The binder, a nanobody, covered a patch of loops and strands on an acetyltransferase from an unclassified Sphingomonas. Every structure and binding outcome here came from computer modelling, with nothing measured.

Target sequence: MRSKGPVRIGRGTFLGYGSRILTGVTLGEGCVVGANAVVNRSFPAYSMIAGIPARRIKAFNLASGEWEAVGD

Starting binder: QVQLQESGGGVVGPGGSLRLACAFSGRTDSIRILAWFRQTPGEERDFVAAINWEGTVLSYGDFVEGRFTITRDNAKNTVNLQMNFLKPEDTADYYCAAYDLAPSRGPRRYWGQGTQVTVSS

Numbering runs sequentially along each chain, with no antibody scheme. The target presented a hydrophobic surface of F14, Y46, F60, L62, A63 and W67, flanked by charged R11 and E29. All three binder CDR loops and part of the framework lay against it. Each design mutated the parent, the best binder up to that point.

## Design 1: positions 52 and 109

The mutations were N to K at position 52 and R to S at position 109. In CDR2, N52 had hydrogen-bonded to the target's E29; in CDR3, R109 had bonded to the target backbone at A63 and S64. Predicted affinity fell far below the parent's. No reliable pose emerged, and either mutation could have disrupted a polar anchor.

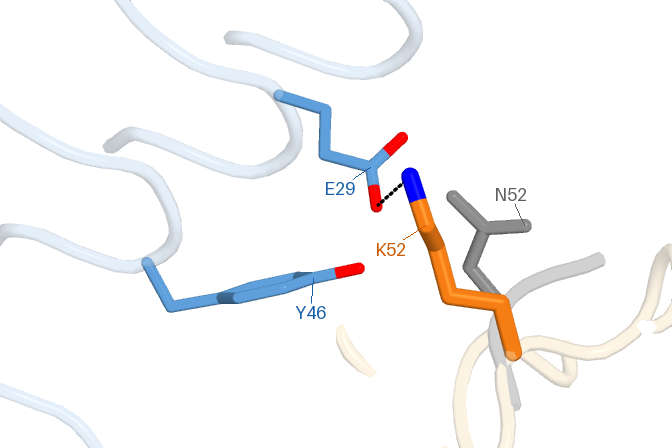
N to K at position 52 near E29 and Y46, with the old side chain gray, the new one orange and target residues blue. Throughout, dashed lines are the polar contacts of just the one model drawn; the text counts only contacts that most of the models share.

## Design 2: position 107

P to R at position 107 replaced a CDR3 proline resting on the target's F60 and W67. The mutation weakened the predicted interaction. Arginine only grazed the target's V32 and W67, and binder R32 now lay near the like-charged target R11. Proline's compact ring probably suited the aromatic surface better than a flexible, charged chain.

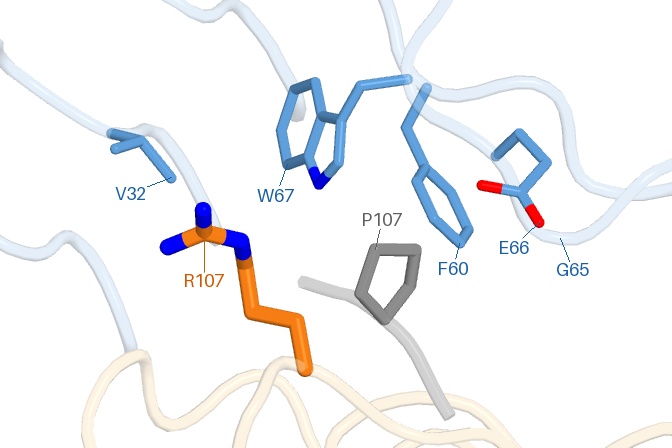
P to R at position 107, with target V32, F60 and W67.

## Design 3: positions 33 and 109

This design combined I to S at position 33 with R to K at position 109. In CDR1, I33 had leaned on the target's Y46 and L62, while R109 held the target backbone. The variant roughly matched the parent in predicted binding and was not kept.

The pose shifted. S33 bonded to the target's L62 backbone, K109 to its G65 backbone, and new salt bridges joined K109 to target E66 and binder D29 to target R11. Binder F37, F47 and A50 lost packing against target L62 or A63, so polar gains may have offset hydrophobic losses.

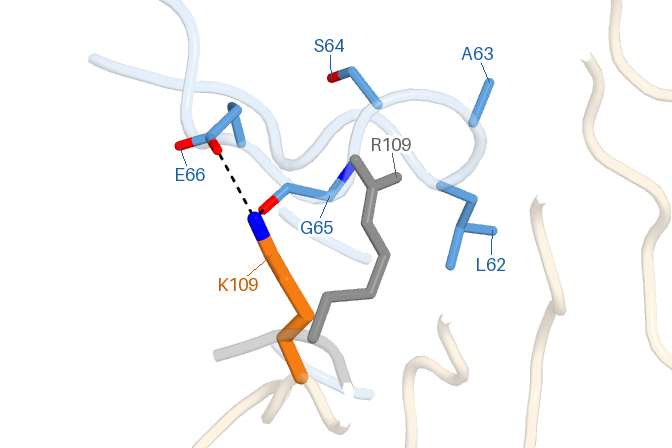
R to K at position 109, with target residues L62 through E66.

## Design 4: positions 59 and 107

S to V at position 59 came with P to E at position 107. S59 had brushed the target's L62, and P107 had rested on its F60 and W67. Predicted affinity dropped below the parent's, and the placement was uncertain. Charge again seemed a poor substitute for proline, although valine may have contributed.

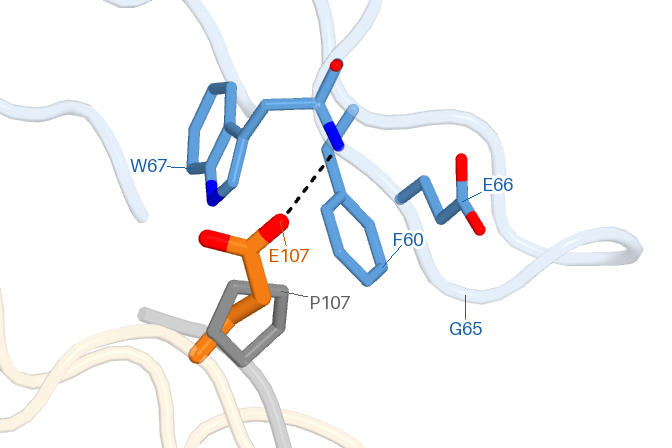
P to E at position 107, with target F60, E66 and W67.

## Design 5: positions 58 and 103

The mutations were L to R at position 58 and P to V at position 103, whose original residues touched the target's L62 and F14, respectively. Together they greatly weakened the modelled interaction, leaving no dependable pose. Charge against a leucine, or a CDR3 loosened by losing proline, could explain this.

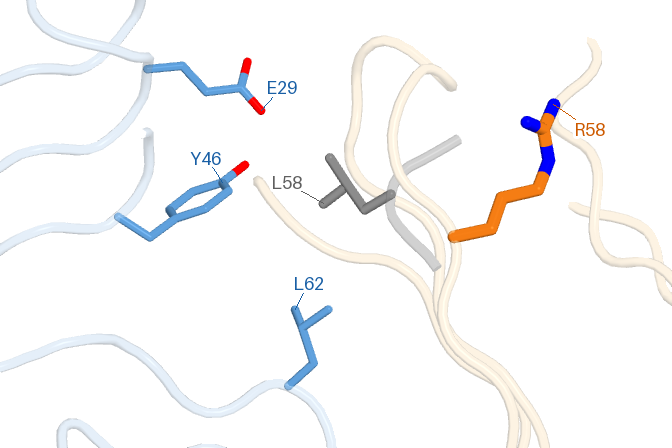
L to R at position 58, with target E29, Y46 and L62.

## Design 6: positions 52 and 103

N to A at position 52 and P to S at position 103 replaced the partners of the target's E29 and F14. This binder underperformed the parent in predicted binding. A52 barely reached target E29 and Y46, and S103 made no lasting contact. Both the lost hydrogen bond and the lost packing plausibly mattered.

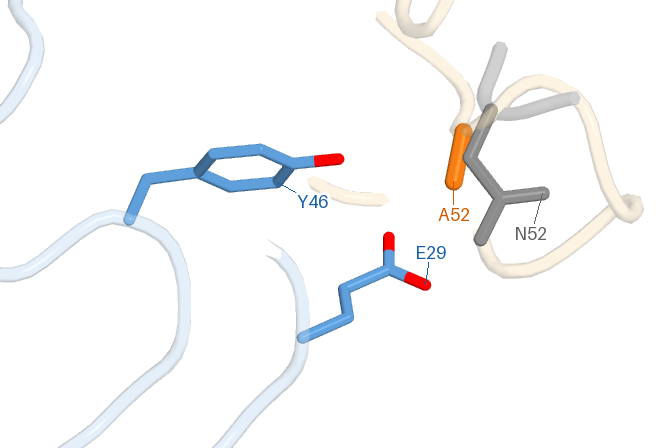
N to A at position 52, with target E29 and Y46.

## Design 7: positions 32 and 50

R to M at position 32 accompanied A to I at position 50. Binder R32 had skimmed the target's G12 and Y46, and A50 had sat against its L62. Computed affinity fell far below the parent's, with no settled pose. Isoleucine may have crowded L62, or the arginine mattered more than its light contacts suggested.

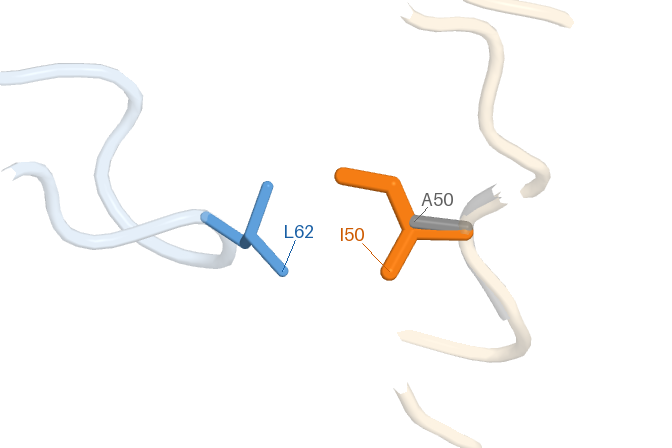
A to I at position 50 near target L62, laid onto the parent's pose.

## Design 8: positions 58 and 99

The mutations were L to N at position 58 and Y to Q at position 99. L58 had touched the target's L62, while Y99 in CDR3 lay on its F60 and bonded to its L62 backbone. The pair sharply weakened the predicted interaction. No trustworthy pose emerged, so lost packing at either site remained only a possible cause.

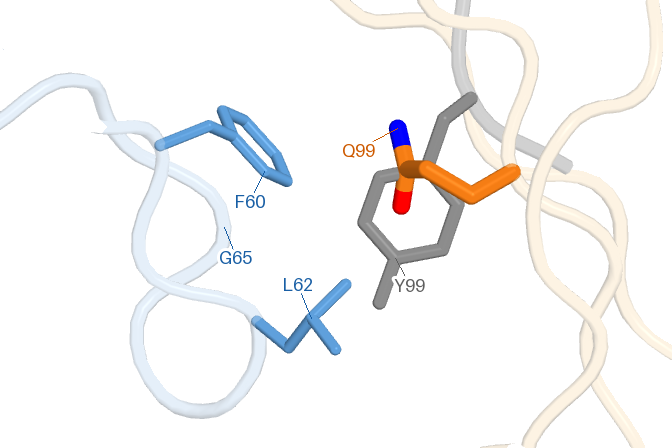
Y to Q at position 99, with target F60, L62 and G65.

## Design 9: position 99

Y to R at position 99 changed that same partner of the target's F60 and L62, this time alone. The variant was predicted to bind far less well than the parent and could not be placed reliably. A long, positive side chain apparently did not suit this site.

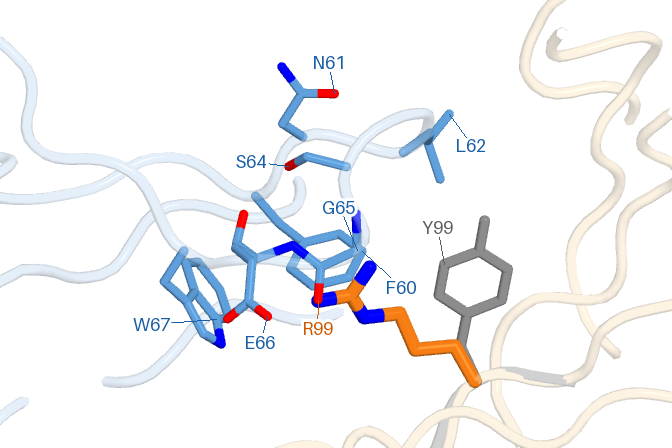
Y to R at position 99, laid onto the parent's pose, with target F60 through W67 nearby.

## Design 10: positions 29 and 99

D to S at position 29 joined Y to D at position 99. Binder D29 had no regular target contact, whereas Y99 engaged the target's F60 and L62. Predicted affinity rose, and this design became the parent.

S29 stayed clear of the target. D99 still touched F60 but lacked the bond to L62, and binder R109 lost its bond to target S64. These contacts did not explain the gain, and neither mutation could be credited alone.

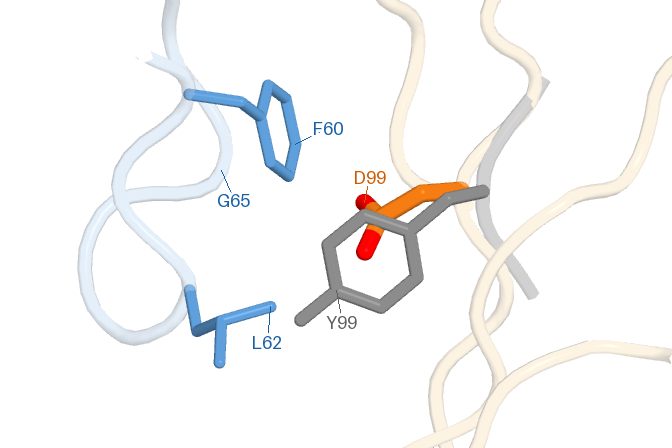
Y to D at position 99, with target F60, L62 and G65.

## Design 11: position 99

D to N at position 99 removed the charge from a residue touching the target's F60. This weakened the modelled interaction. Asparagine, nearly identical in shape, still touched F60, suggesting that aspartate's negative charge helped even without a salt bridge to the target.

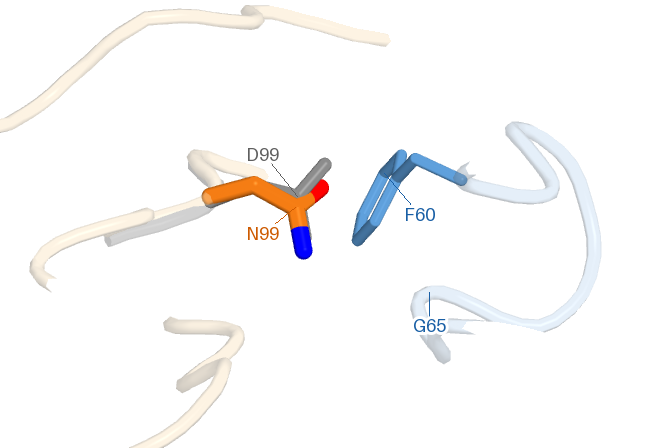
D to N at position 99, with target F60 and G65.

## Design 12: position 54

E to Q at position 54 neutralized a CDR2 residue lying against the target's R11 and near its like-charged E29. The variant about equalled the parent in predicted binding and was not kept. Q54 still touched R11. Relief from repulsion by E29 may have balanced lost attraction to R11.

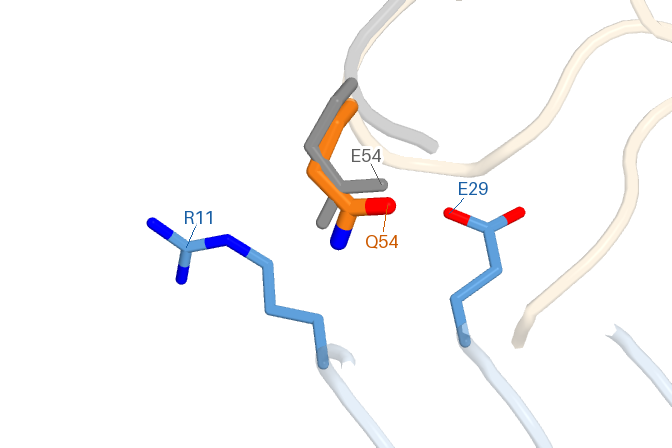
E to Q at position 54, with target R11 and E29.

## Design 13: positions 33 and 107

I to F at position 33 was paired with P to R at position 107. I33 had nestled among the target's Y46, F60 and L62, and P107 against its F60 and W67. Predicted affinity fell far below the parent's, without a credible pose. Arginine had already hurt an earlier parent, and phenylalanine's bulk may have added crowding.

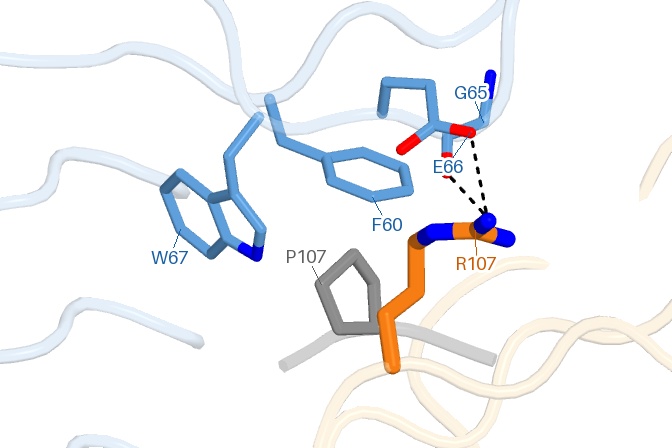
P to R at position 107, with target F60, E66 and W67.

## Design 14: positions 32 and 59

The mutations were R to G at position 32 and S to P at position 59. Binder R32 had lightly touched the target's R11, E29 and Y46, and S59 its L62. They severely weakened the predicted interaction, and the pose was unresolved. Glycine adds flexibility and proline restricts the backbone, so either might have distorted the binding surface.

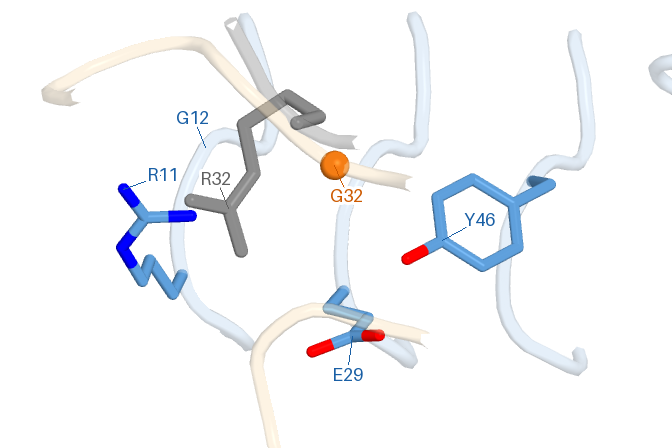
R to G at position 32, with target R11, G12, E29 and Y46.

## Design 15: position 53

W to I at position 53 changed a CDR2 residue with no persistent target contact. This binder outperformed the parent in predicted binding and replaced it. Isoleucine made no consistent contact either, so any benefit was presumably indirect, perhaps through the loop's shape.

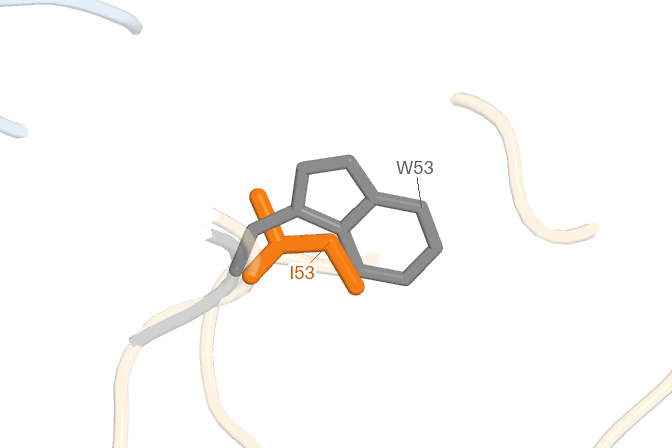
W to I at position 53, with no target residue close enough to draw.

## Design 16: position 99

D to L at position 99 put a hydrophobic side chain where aspartate had touched the target's F60. Computed affinity dropped far below the parent's, and no convincing pose remained. Since aspartate also beat asparagine, this site seemed to reward a short acid, and hydrophobicity alone could not reproduce what tyrosine had offered.

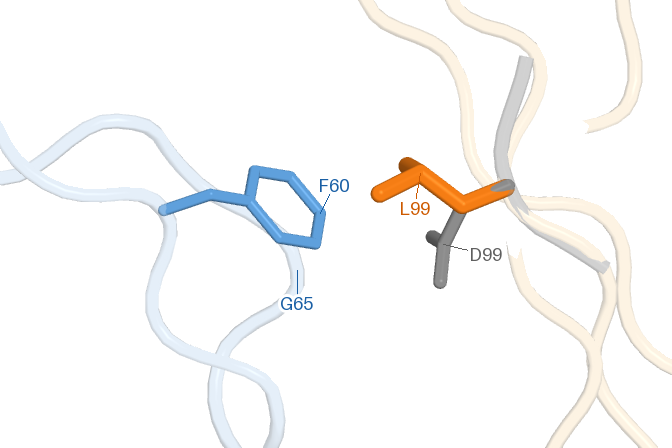
D to L at position 99 near target F60 and G65, laid onto the parent's pose.

## Design 17: positions 52 and 108

N to S at position 52 came with R to K at position 108. N52 had hydrogen-bonded to the target's E29, while R108 had no stable contact. The pair strengthened the predicted interaction and was kept.

S52 preserved the bond to E29 and touched target Y46; K108 stayed off the target. Binder R32 gained hydrogen bonds to Y46 and the target's R11 backbone, and E54 no longer sat unfavorably near E29, although binder F47 and L58 lost some packing. The smaller serine may have let the loops settle closer, but its effect was not isolated.

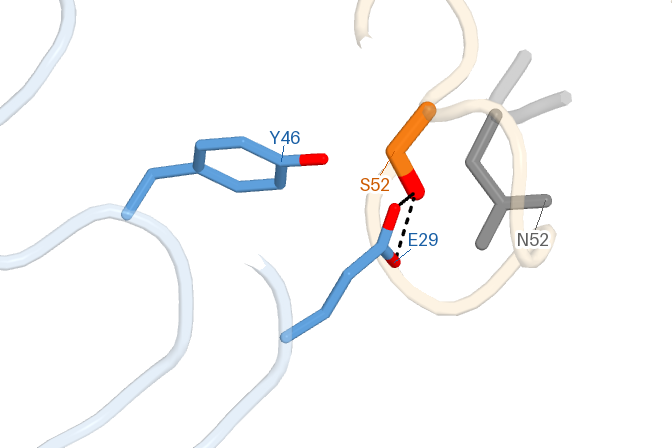
N to S at position 52, with target E29 and Y46.

## What the target wanted

Design 17 was the best overall, with a confidently modelled interface and far stronger predicted binding than the start. It carried S29, S52, I53, D99 and K108.

Final binder: QVQLQESGGGVVGPGGSLRLACAFSGRTSSIRILAWFRQTPGEERDFVAAISIEGTVLSYGDFVEGRFTITRDNAKNTVNLQMNFLKPEDTADYYCAADDLAPSRGPKRYWGQGTQVTVSS

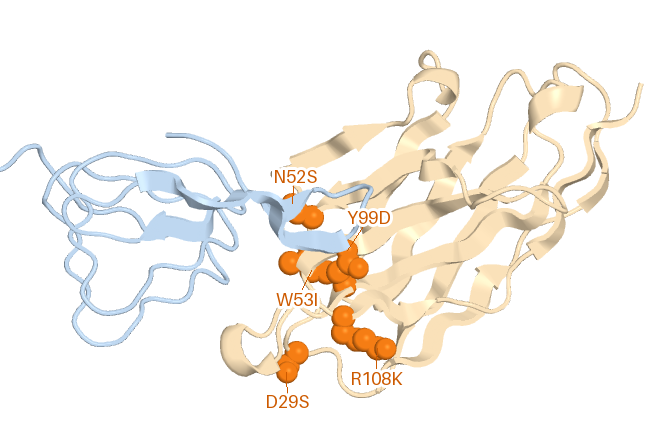
The final complex, with the target pale blue, the binder pale orange and side chains differing from the start as orange spheres.

The predictions favored compact nonpolar side chains over the target's hydrophobic surface: binder I33 and L101 on Y46 and F60, A50 on L62, P103 on F14, and P107 on F60 and W67. Framework F37 and F47 covered target A63, while R109 bonded to the neighboring backbone.

Around the target's E29, they favored hydrogen-bond donors, namely binder S52, T56 and the backbone at 53 and 54, with R32 supplying a salt bridge and also gripping target Y46. Aspartate was the preferred residue at binder position 99, and isoleucine beat tryptophan at 53.

The clearest things to avoid were arginine or leucine at 99 and arginine at 107. On evidence from paired mutations only, the predictions also discouraged extra bulk at 33 or 50, polar residues at 58, and giving up R32, P103 or a short hydrogen-bonding side chain at 52.